# Side-chain swaps in an antibody Fv against a Kocuria WhiB regulator

Target, a WhiB family transcriptional regulator from Kocuria: MSGGHDRLLRKLEEIQRQAPQAIPCRSSNSTAWITGTPQDTWYAQARCQSCPARIACATYAVDAREPAGVWGGLTPKERASLTTQRRRAELTKKEAAA

Starting Fv (heavy-chain residues prefixed H:, light-chain L:, target residues unprefixed, each chain numbered sequentially): VH: QVQLVQSGAEVKKPGSSVKVSCKASGGIYGNYAISWVRQAPGQGLEWMGWIFPMLDIPNYAQKFQGRVIITADESSNTAYMELNSLKSEDTAVYYCAKLALYSYDGGKTHYTKDLDIWGQGTMVTVSS VL: DIVLTQTPLSLPVSLGDQASISCRSSQSLLDDDGDTYLHWYLQKPGQSPKLLIYKVSNRFSGVPDRFSGSGSGTDFTLKISRVEAEDLGVYFCSQTDDDDDVTFGAGTKLELK

All structures and outcomes here are computed predictions, not measurements.

## Round 1: H:Phe52Met + L:Asp31Phe

Q: H:Phe52 rests against Leu74 and Leu82, and L:Asp31 forms a salt bridge with Lys77. Judge H:Phe52Met + L:Asp31Phe: does predicted binding drop?

A: Yes, it drops, and the starting design remains the running best. The complex cannot be modelled reliably. Losing either the ring or the charge could be responsible.

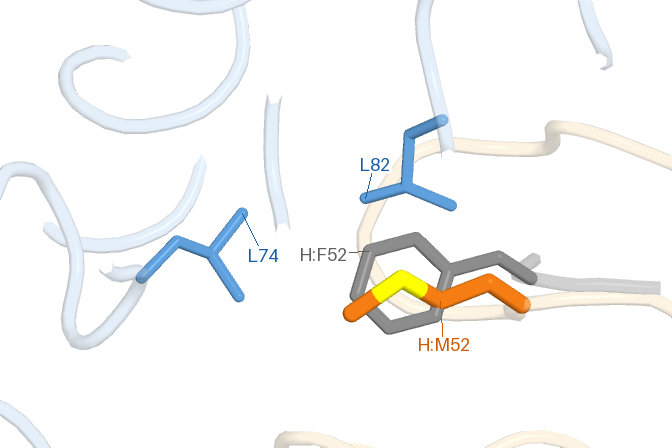
H:Phe52Met beside Leu74 and Leu82, with the old side chain gray, the new one orange and target residues blue. Each close-up shows one of several predicted models, with close polar atoms joined by dashes; the text follows the consensus of the predictions, so the two can differ.

## Round 2: L:Asp101Asn

Q: L:Asp101 only grazes Arg88. Would L:Asp101Asn be predicted to bind better or worse than the running best?

A: Neither; about the same, so it is set aside. The asparagine makes no lasting contact. Arg88 loses its hydrogen bond to H:Asn59 but pairs with L:Asp99, which may compensate.

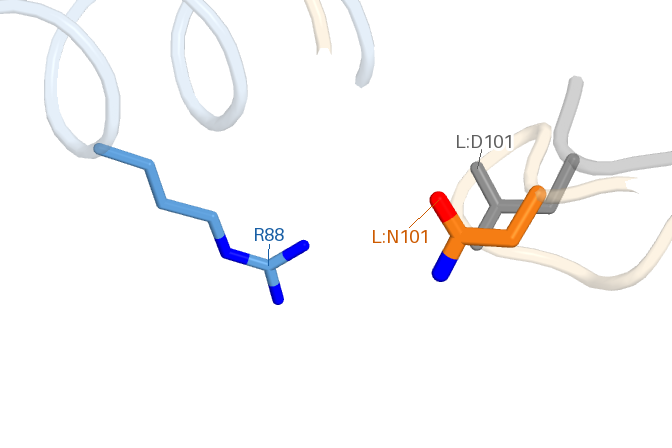
L:Asp101Asn with Arg88.

## Round 3: L:Asp101Glu

Q: Does L:Asp101Glu, lengthening that same acid at the edge of Arg88, improve predicted affinity?

A: No, predicted affinity is steady, and the aspartate stays. Glutamate reaches Arg88 and forms a salt bridge, but the H:Asn59 hydrogen bond again disappears. Arg88 seems merely to trade partners.

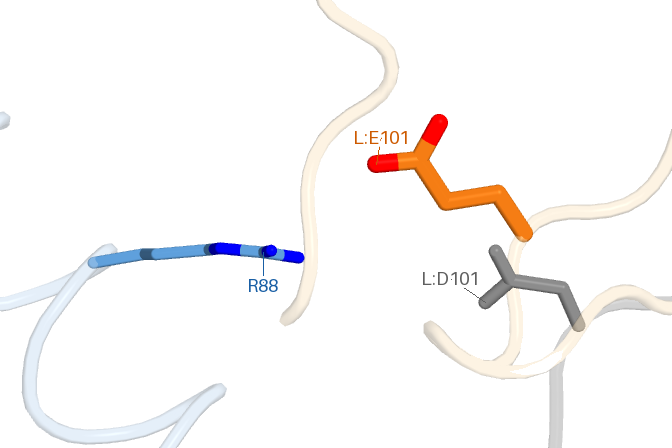
L:Asp101Glu with Arg88.

## Round 4: H:Tyr102Phe + H:Thr109Tyr

Q: H:Tyr102 lies against Gln45, while H:Thr109 touches Trp42 and hydrogen-bonds to its backbone. With H:Tyr102Phe + H:Thr109Tyr, does modelled binding drop?

A: No, it holds steady, and neither swap is kept. H:Phe102 only brushes Gln45, Gln49, Gly73 and Glu78, while H:Tyr109 settles against Ala46. That new packing may offset the lost contacts.

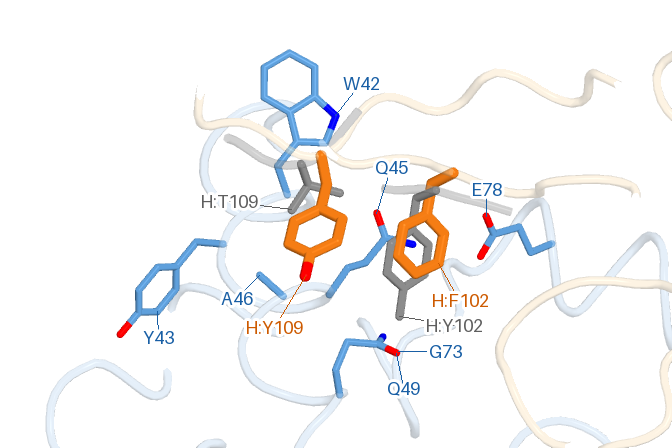
H:Tyr102Phe + H:Thr109Tyr among Trp42, Gln45, Ala46, Gln49, Gly73 and Glu78.

## Round 5: H:Tyr29Trp

Q: H:Tyr29 leans on Ile55 and hydrogen-bonds to Arg54 through the backbone. Should we expect H:Tyr29Trp to bind better or worse?

A: Worse than the running best, so tyrosine stays. No dependable binding arrangement emerges. Perhaps the larger indole fits poorly beside Ile55.

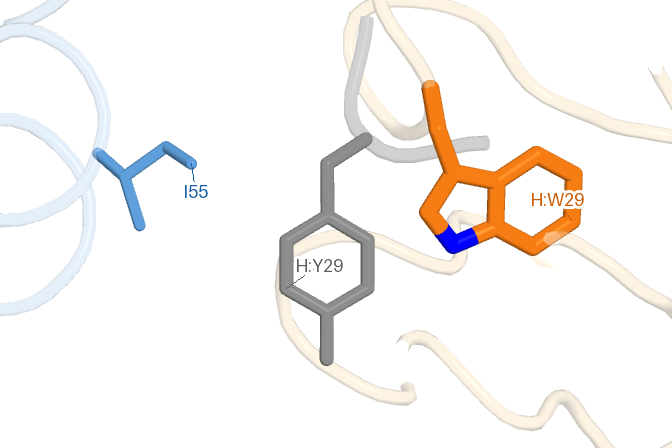
H:Tyr29Trp near Ile55, with the variant laid onto the earlier design's pose.

## Round 6: H:Thr109Ser

Q: H:Thr109 holds Trp42 by packing and a hydrogen bond. Can you tell me whether H:Thr109Ser, which removes a methyl group, improves predicted affinity?

A: Yes, predicted affinity improves, making this the running best. Serine itself has no consistent contact here, but H:Tyr102 now meets Glu78 and H:Tyr111 meets Lys77. The benefit may be indirect, with the CDR-H3 loop settling differently.

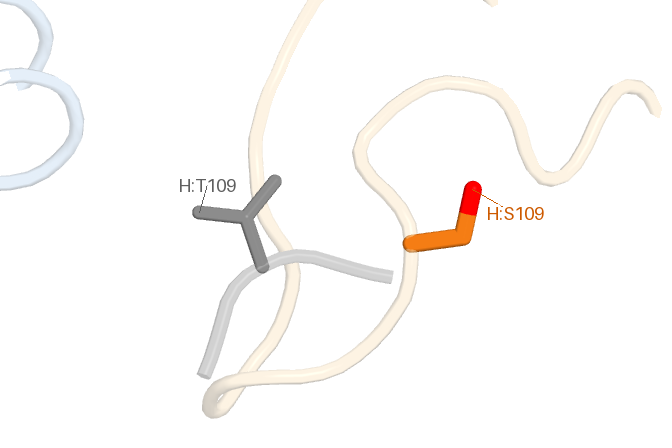
H:Thr109Ser, with the old binder laid onto the new pose and no target residue close enough to draw.

## Round 7: H:Asn59His

Q: H:Asn59 hydrogen-bonds to Arg88. Judge H:Asn59His: does predicted binding drop?

A: No, it climbs, and histidine joins the running best. It both hydrogen-bonds to Gln85 and lies against it, a double role that probably suits a flat, polar ring. Elsewhere, H:Asn31 gains a bond to the Gly72 backbone, H:Leu101 meets Glu78 and H:Tyr102 meets Gln45. H:Met54 lets go of Leu74, and H:Leu55 of Ala58.

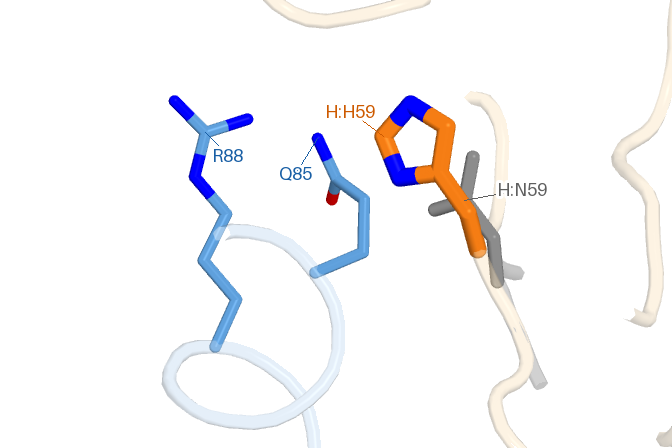
H:Asn59His with Gln85 and Arg88.

## Round 8: H:Tyr104Phe + L:Val102Ile

Q: H:Tyr104 now rests on Trp42, and L:Val102 has no regular target contact. Would H:Tyr104Phe + L:Val102Ile be predicted to bind better or worse?

A: Better than the running best, and both swaps carry forward. H:Phe104 spreads across Trp42, Gln45 and Ala46, while L:Ile102 still has no regular partner. Shedding the hydroxyl may seat the ring better on this helix, but neither swap is tested alone.

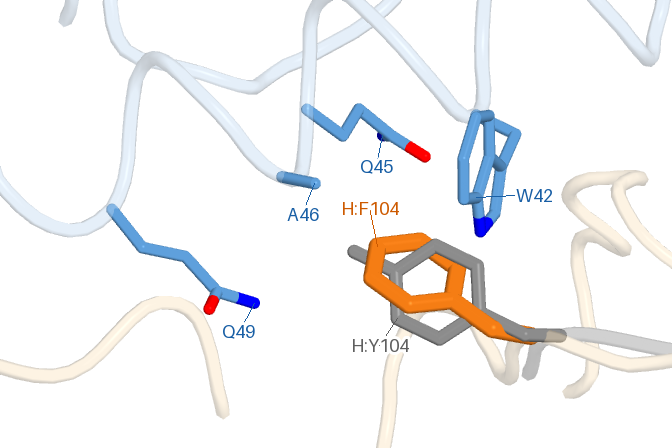
H:Tyr104Phe with Trp42, Gln45, Ala46 and Gln49.

## Round 9: H:Tyr29Ser + L:Asp35Arg

Q: H:Tyr29 still engages Arg54 and Ile55, and L:Asp35 forms a salt bridge with Lys77. Does H:Tyr29Ser + L:Asp35Arg improve computed affinity?

A: No, computed affinity drops sharply, and both are discarded. Serine keeps the backbone bond to Arg54 but loses Ile55, and arginine finds no stable partner. H:Leu101 and H:Tyr102 leave Glu78, and H:Phe104 leaves Gln45, despite new contacts with Thr92 and Trp42. Lost packing, a positive charge near Lys77, or both could explain the fall.

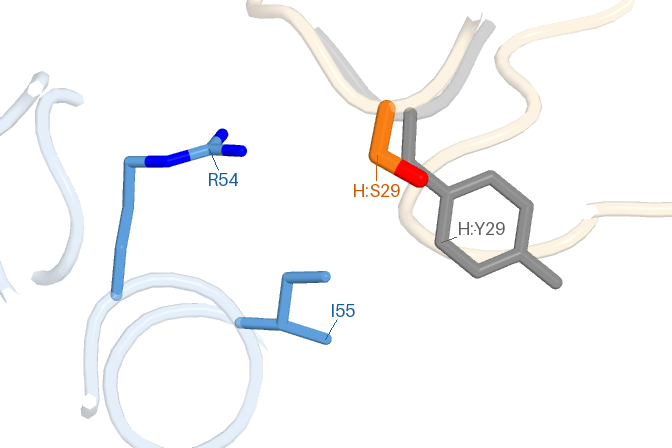
H:Tyr29Ser with Arg54 and Ile55.

## Round 10: H:His59Asn + H:Ser109Met

Q: H:His59 holds Gln85. By now H:Ser109 touches Thr41 and Trp42, hydrogen-bonds to Gln45, and bonds backbone to backbone with Pro38. With H:His59Asn + H:Ser109Met, does predicted binding drop?

A: Yes, steeply, so the running best stands. The model finds no convincing placement. The reversion undoes an earlier gain, and methionine cannot replace serine's hydroxyl bond, so both may contribute. Bulk alone is a doubtful explanation, since tyrosine at H:109 is tolerated in round 4.

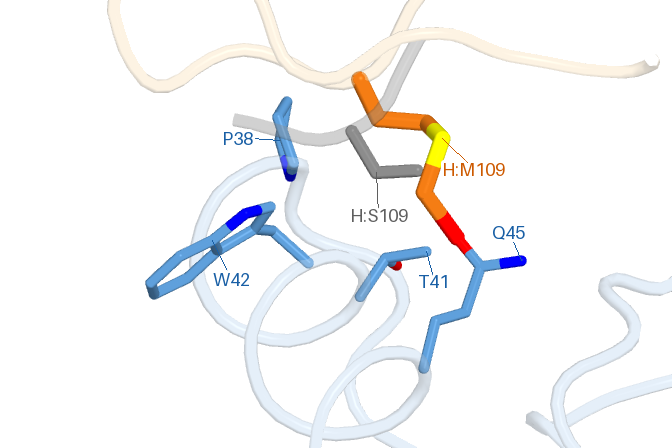
H:Ser109Met with Pro38, Thr41, Trp42 and Gln45.

## Round 11: H:Gly107Ser + L:Asp31Lys

Q: H:Gly107 skims Pro38, Gln39 and Trp42, and L:Asp31 pairs with Lys77. Should we expect H:Gly107Ser + L:Asp31Lys to bind better or worse?

A: Neither; about the same, and neither is adopted. H:Ser107 nestles against Trp42, while L:Lys31 has no lasting contact. Lys77 also loses its bonds to L:Asp35 and L:Tyr37, though L:Asp33 now packs against it and H:Lys113 hydrogen-bonds to Ser81. Gains may balance losses, and the L:Asp31 salt bridge appears dispensable in this combination.

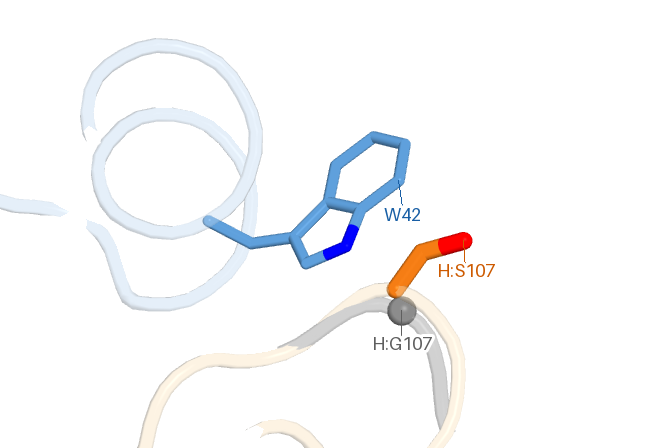
H:Gly107Ser with Trp42.

## Round 12: L:Asp100Asn

Q: L:Asp100 hydrogen-bonds to Ser81 and Gln85 and lies against the latter. Does L:Asp100Asn improve predicted affinity?

A: No, predicted affinity falls a long way, and aspartate stays. Asparagine keeps only the Ser81 bond. H:Asn31, H:Leu101 and H:Phe104 also lose packing, although H:Leu55 regains Ala58. A carboxylate accepts hydrogen bonds at both oxygens, so it probably bridges Ser81 and Gln85 better than an amide of the same size.

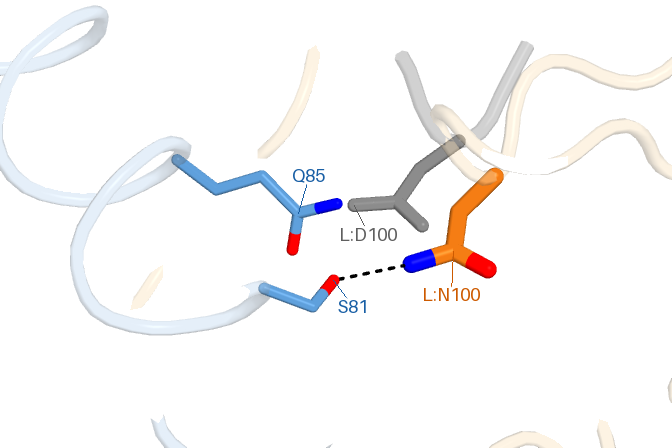
L:Asp100Asn with Ser81 and Gln85.

## Round 13: H:Asn31Gly

Q: H:Asn31 hydrogen-bonds to Arg54 and the backbone of Gly72 and Gly73, and touches Leu74. Judge H:Asn31Gly: does modelled binding drop?

A: Yes, heavily, and the swap is dropped. Glycine merely grazes Arg54. H:Trp50 picks up Leu82 and H:Phe52 picks up Leu74, while H:Phe104 loses Ala46. The extra packing apparently cannot replace an amide that satisfies the target loop's exposed backbone.

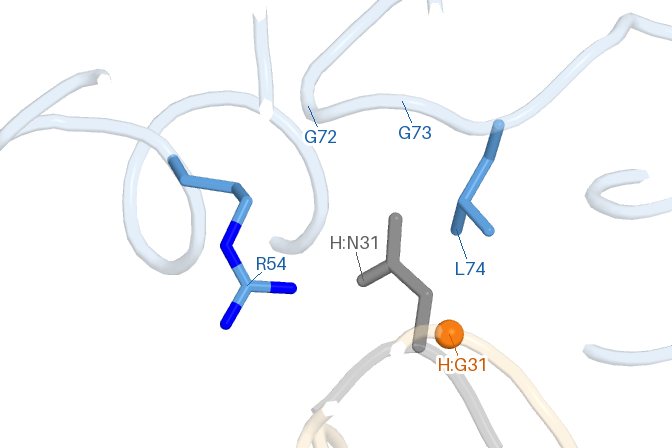
H:Asn31Gly with Arg54, Gly72, Gly73 and Leu74.

## Round 14: H:Leu55Arg

Q: H:Leu55 sits against Thr59 and Val62, with a backbone hydrogen bond to Arg86. Would H:Leu55Arg be predicted to bind better or worse?

A: Far worse than the running best, so leucine remains. The modelled complex is too uncertain to read contacts from. A long, charged side chain probably suits this largely nonpolar patch poorly, especially with Arg86 nearby.

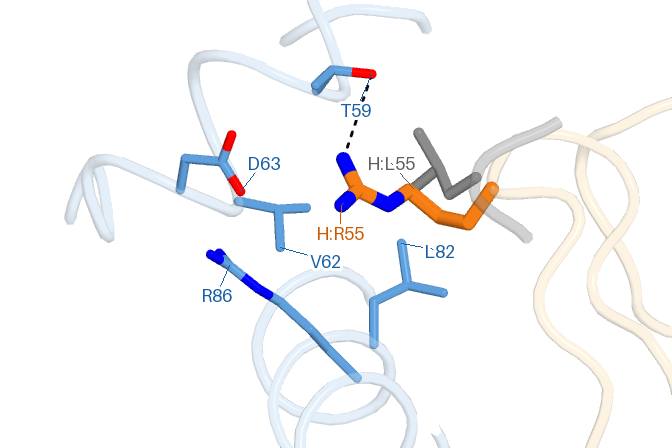
H:Leu55Arg among Thr59, Val62, Asp63, Leu82 and Arg86.

## Round 15: L:Asp99Lys

Q: L:Asp99 lies against Arg88, forms a salt bridge with it, and has a backbone hydrogen bond to Gln85. Can you tell me whether L:Asp99Lys improves predicted affinity?

A: No, predicted affinity is steady, and the running best is unchanged. The salt bridge goes, but the lysine makes backbone hydrogen bonds with Gln85 and Arg88. As in round 3, a charge pair with Arg88 seems to matter little.

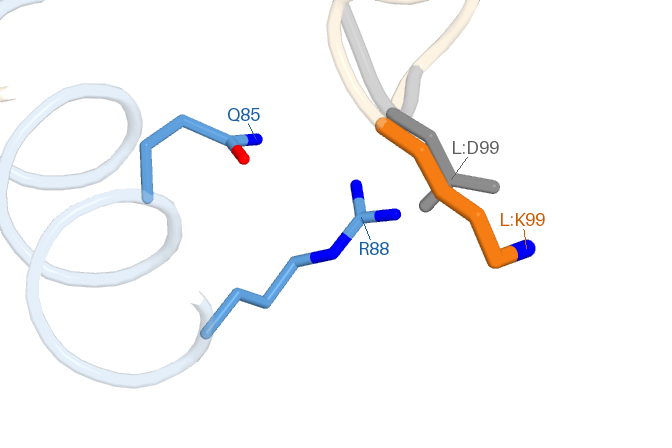
L:Asp99Lys with Gln85 and Arg88.

## Round 16: H:Asn31Gln

Q: H:Asn31 ties Arg54 to the Gly72–Leu74 loop. With H:Asn31Gln, the same amide on a longer arm, does predicted binding drop?

A: Yes, by a wide margin, so asparagine stays. Glutamine turns to Gln49, bonding and packing there instead. H:Tyr29 loses Arg54 and Ile55, and H:Leu101 loses Glu78, although H:Met54 and H:Leu55 recover some packing. Taken with glycine, this suggests the site needs an amide at just the right reach.

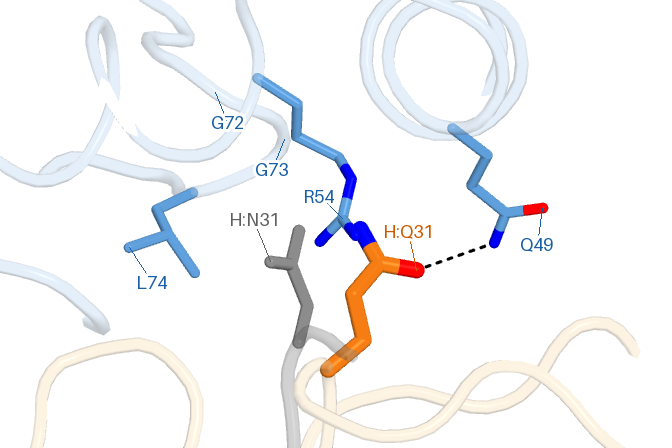
H:Asn31Gln with Gln49, Arg54, Gly72, Gly73 and Leu74.

## The overall best: H:Asn59His + H:Tyr104Phe + H:Thr109Ser + L:Val102Ile

The round 8 design is the overall best, with a confidently modelled interface and far better predicted binding than the start.

Final sequence: VH: QVQLVQSGAEVKKPGSSVKVSCKASGGIYGNYAISWVRQAPGQGLEWMGWIFPMLDIPHYAQKFQGRVIITADESSNTAYMELNSLKSEDTAVYYCAKLALYSFDGGKSHYTKDLDIWGQGTMVTVSS VL: DIVLTQTPLSLPVSLGDQASISCRSSQSLLDDDGDTYLHWYLQKPGQSPKLLIYKVSNRFSGVPDRFSGSGSGTDFTLKISRVEAEDLGVYFCSQTDDDDDITFGAGTKLELK

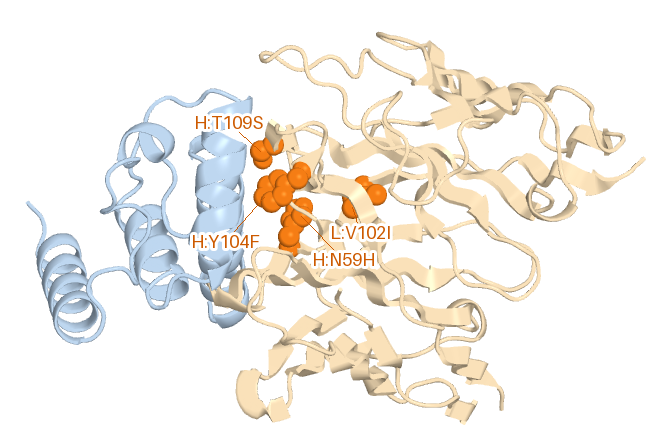
The final complex, with the target pale blue, the binder pale orange and side chains that differ from the start as orange spheres.

## What this target wants from a binder

The predictions favor precisely fitted polar side chains: asparagine at H:31 for Arg54 and the Gly72–Gly73 backbone, aspartate at L:100 for Ser81 and Gln85, and histidine at H:59 for Gln85. At H:109, by the Pro38–Gln45 stretch, they prefer serine to threonine.

Around these, they favor packing: H:Tyr29 on Ile55, H:Leu55 on Thr59 and Val62, H:Phe52 on Leu82, and H:Phe104 on Trp42, Gln45 and Ala46. Support for the two phenylalanines comes only from paired swaps. CDR-L1 aspartates surround Lys77, though their individual worth is unresolved, and charge pairing with Arg88 offers little predicted gain.

The predictions argue against removing or lengthening the H:31 side chain, neutralizing L:100, or placing arginine at H:55 or tryptophan at H:29. Serine at H:29, arginine at L:35, methionine at H:52 or H:109, and phenylalanine at L:31 are also suspect, though each appears only alongside another swap.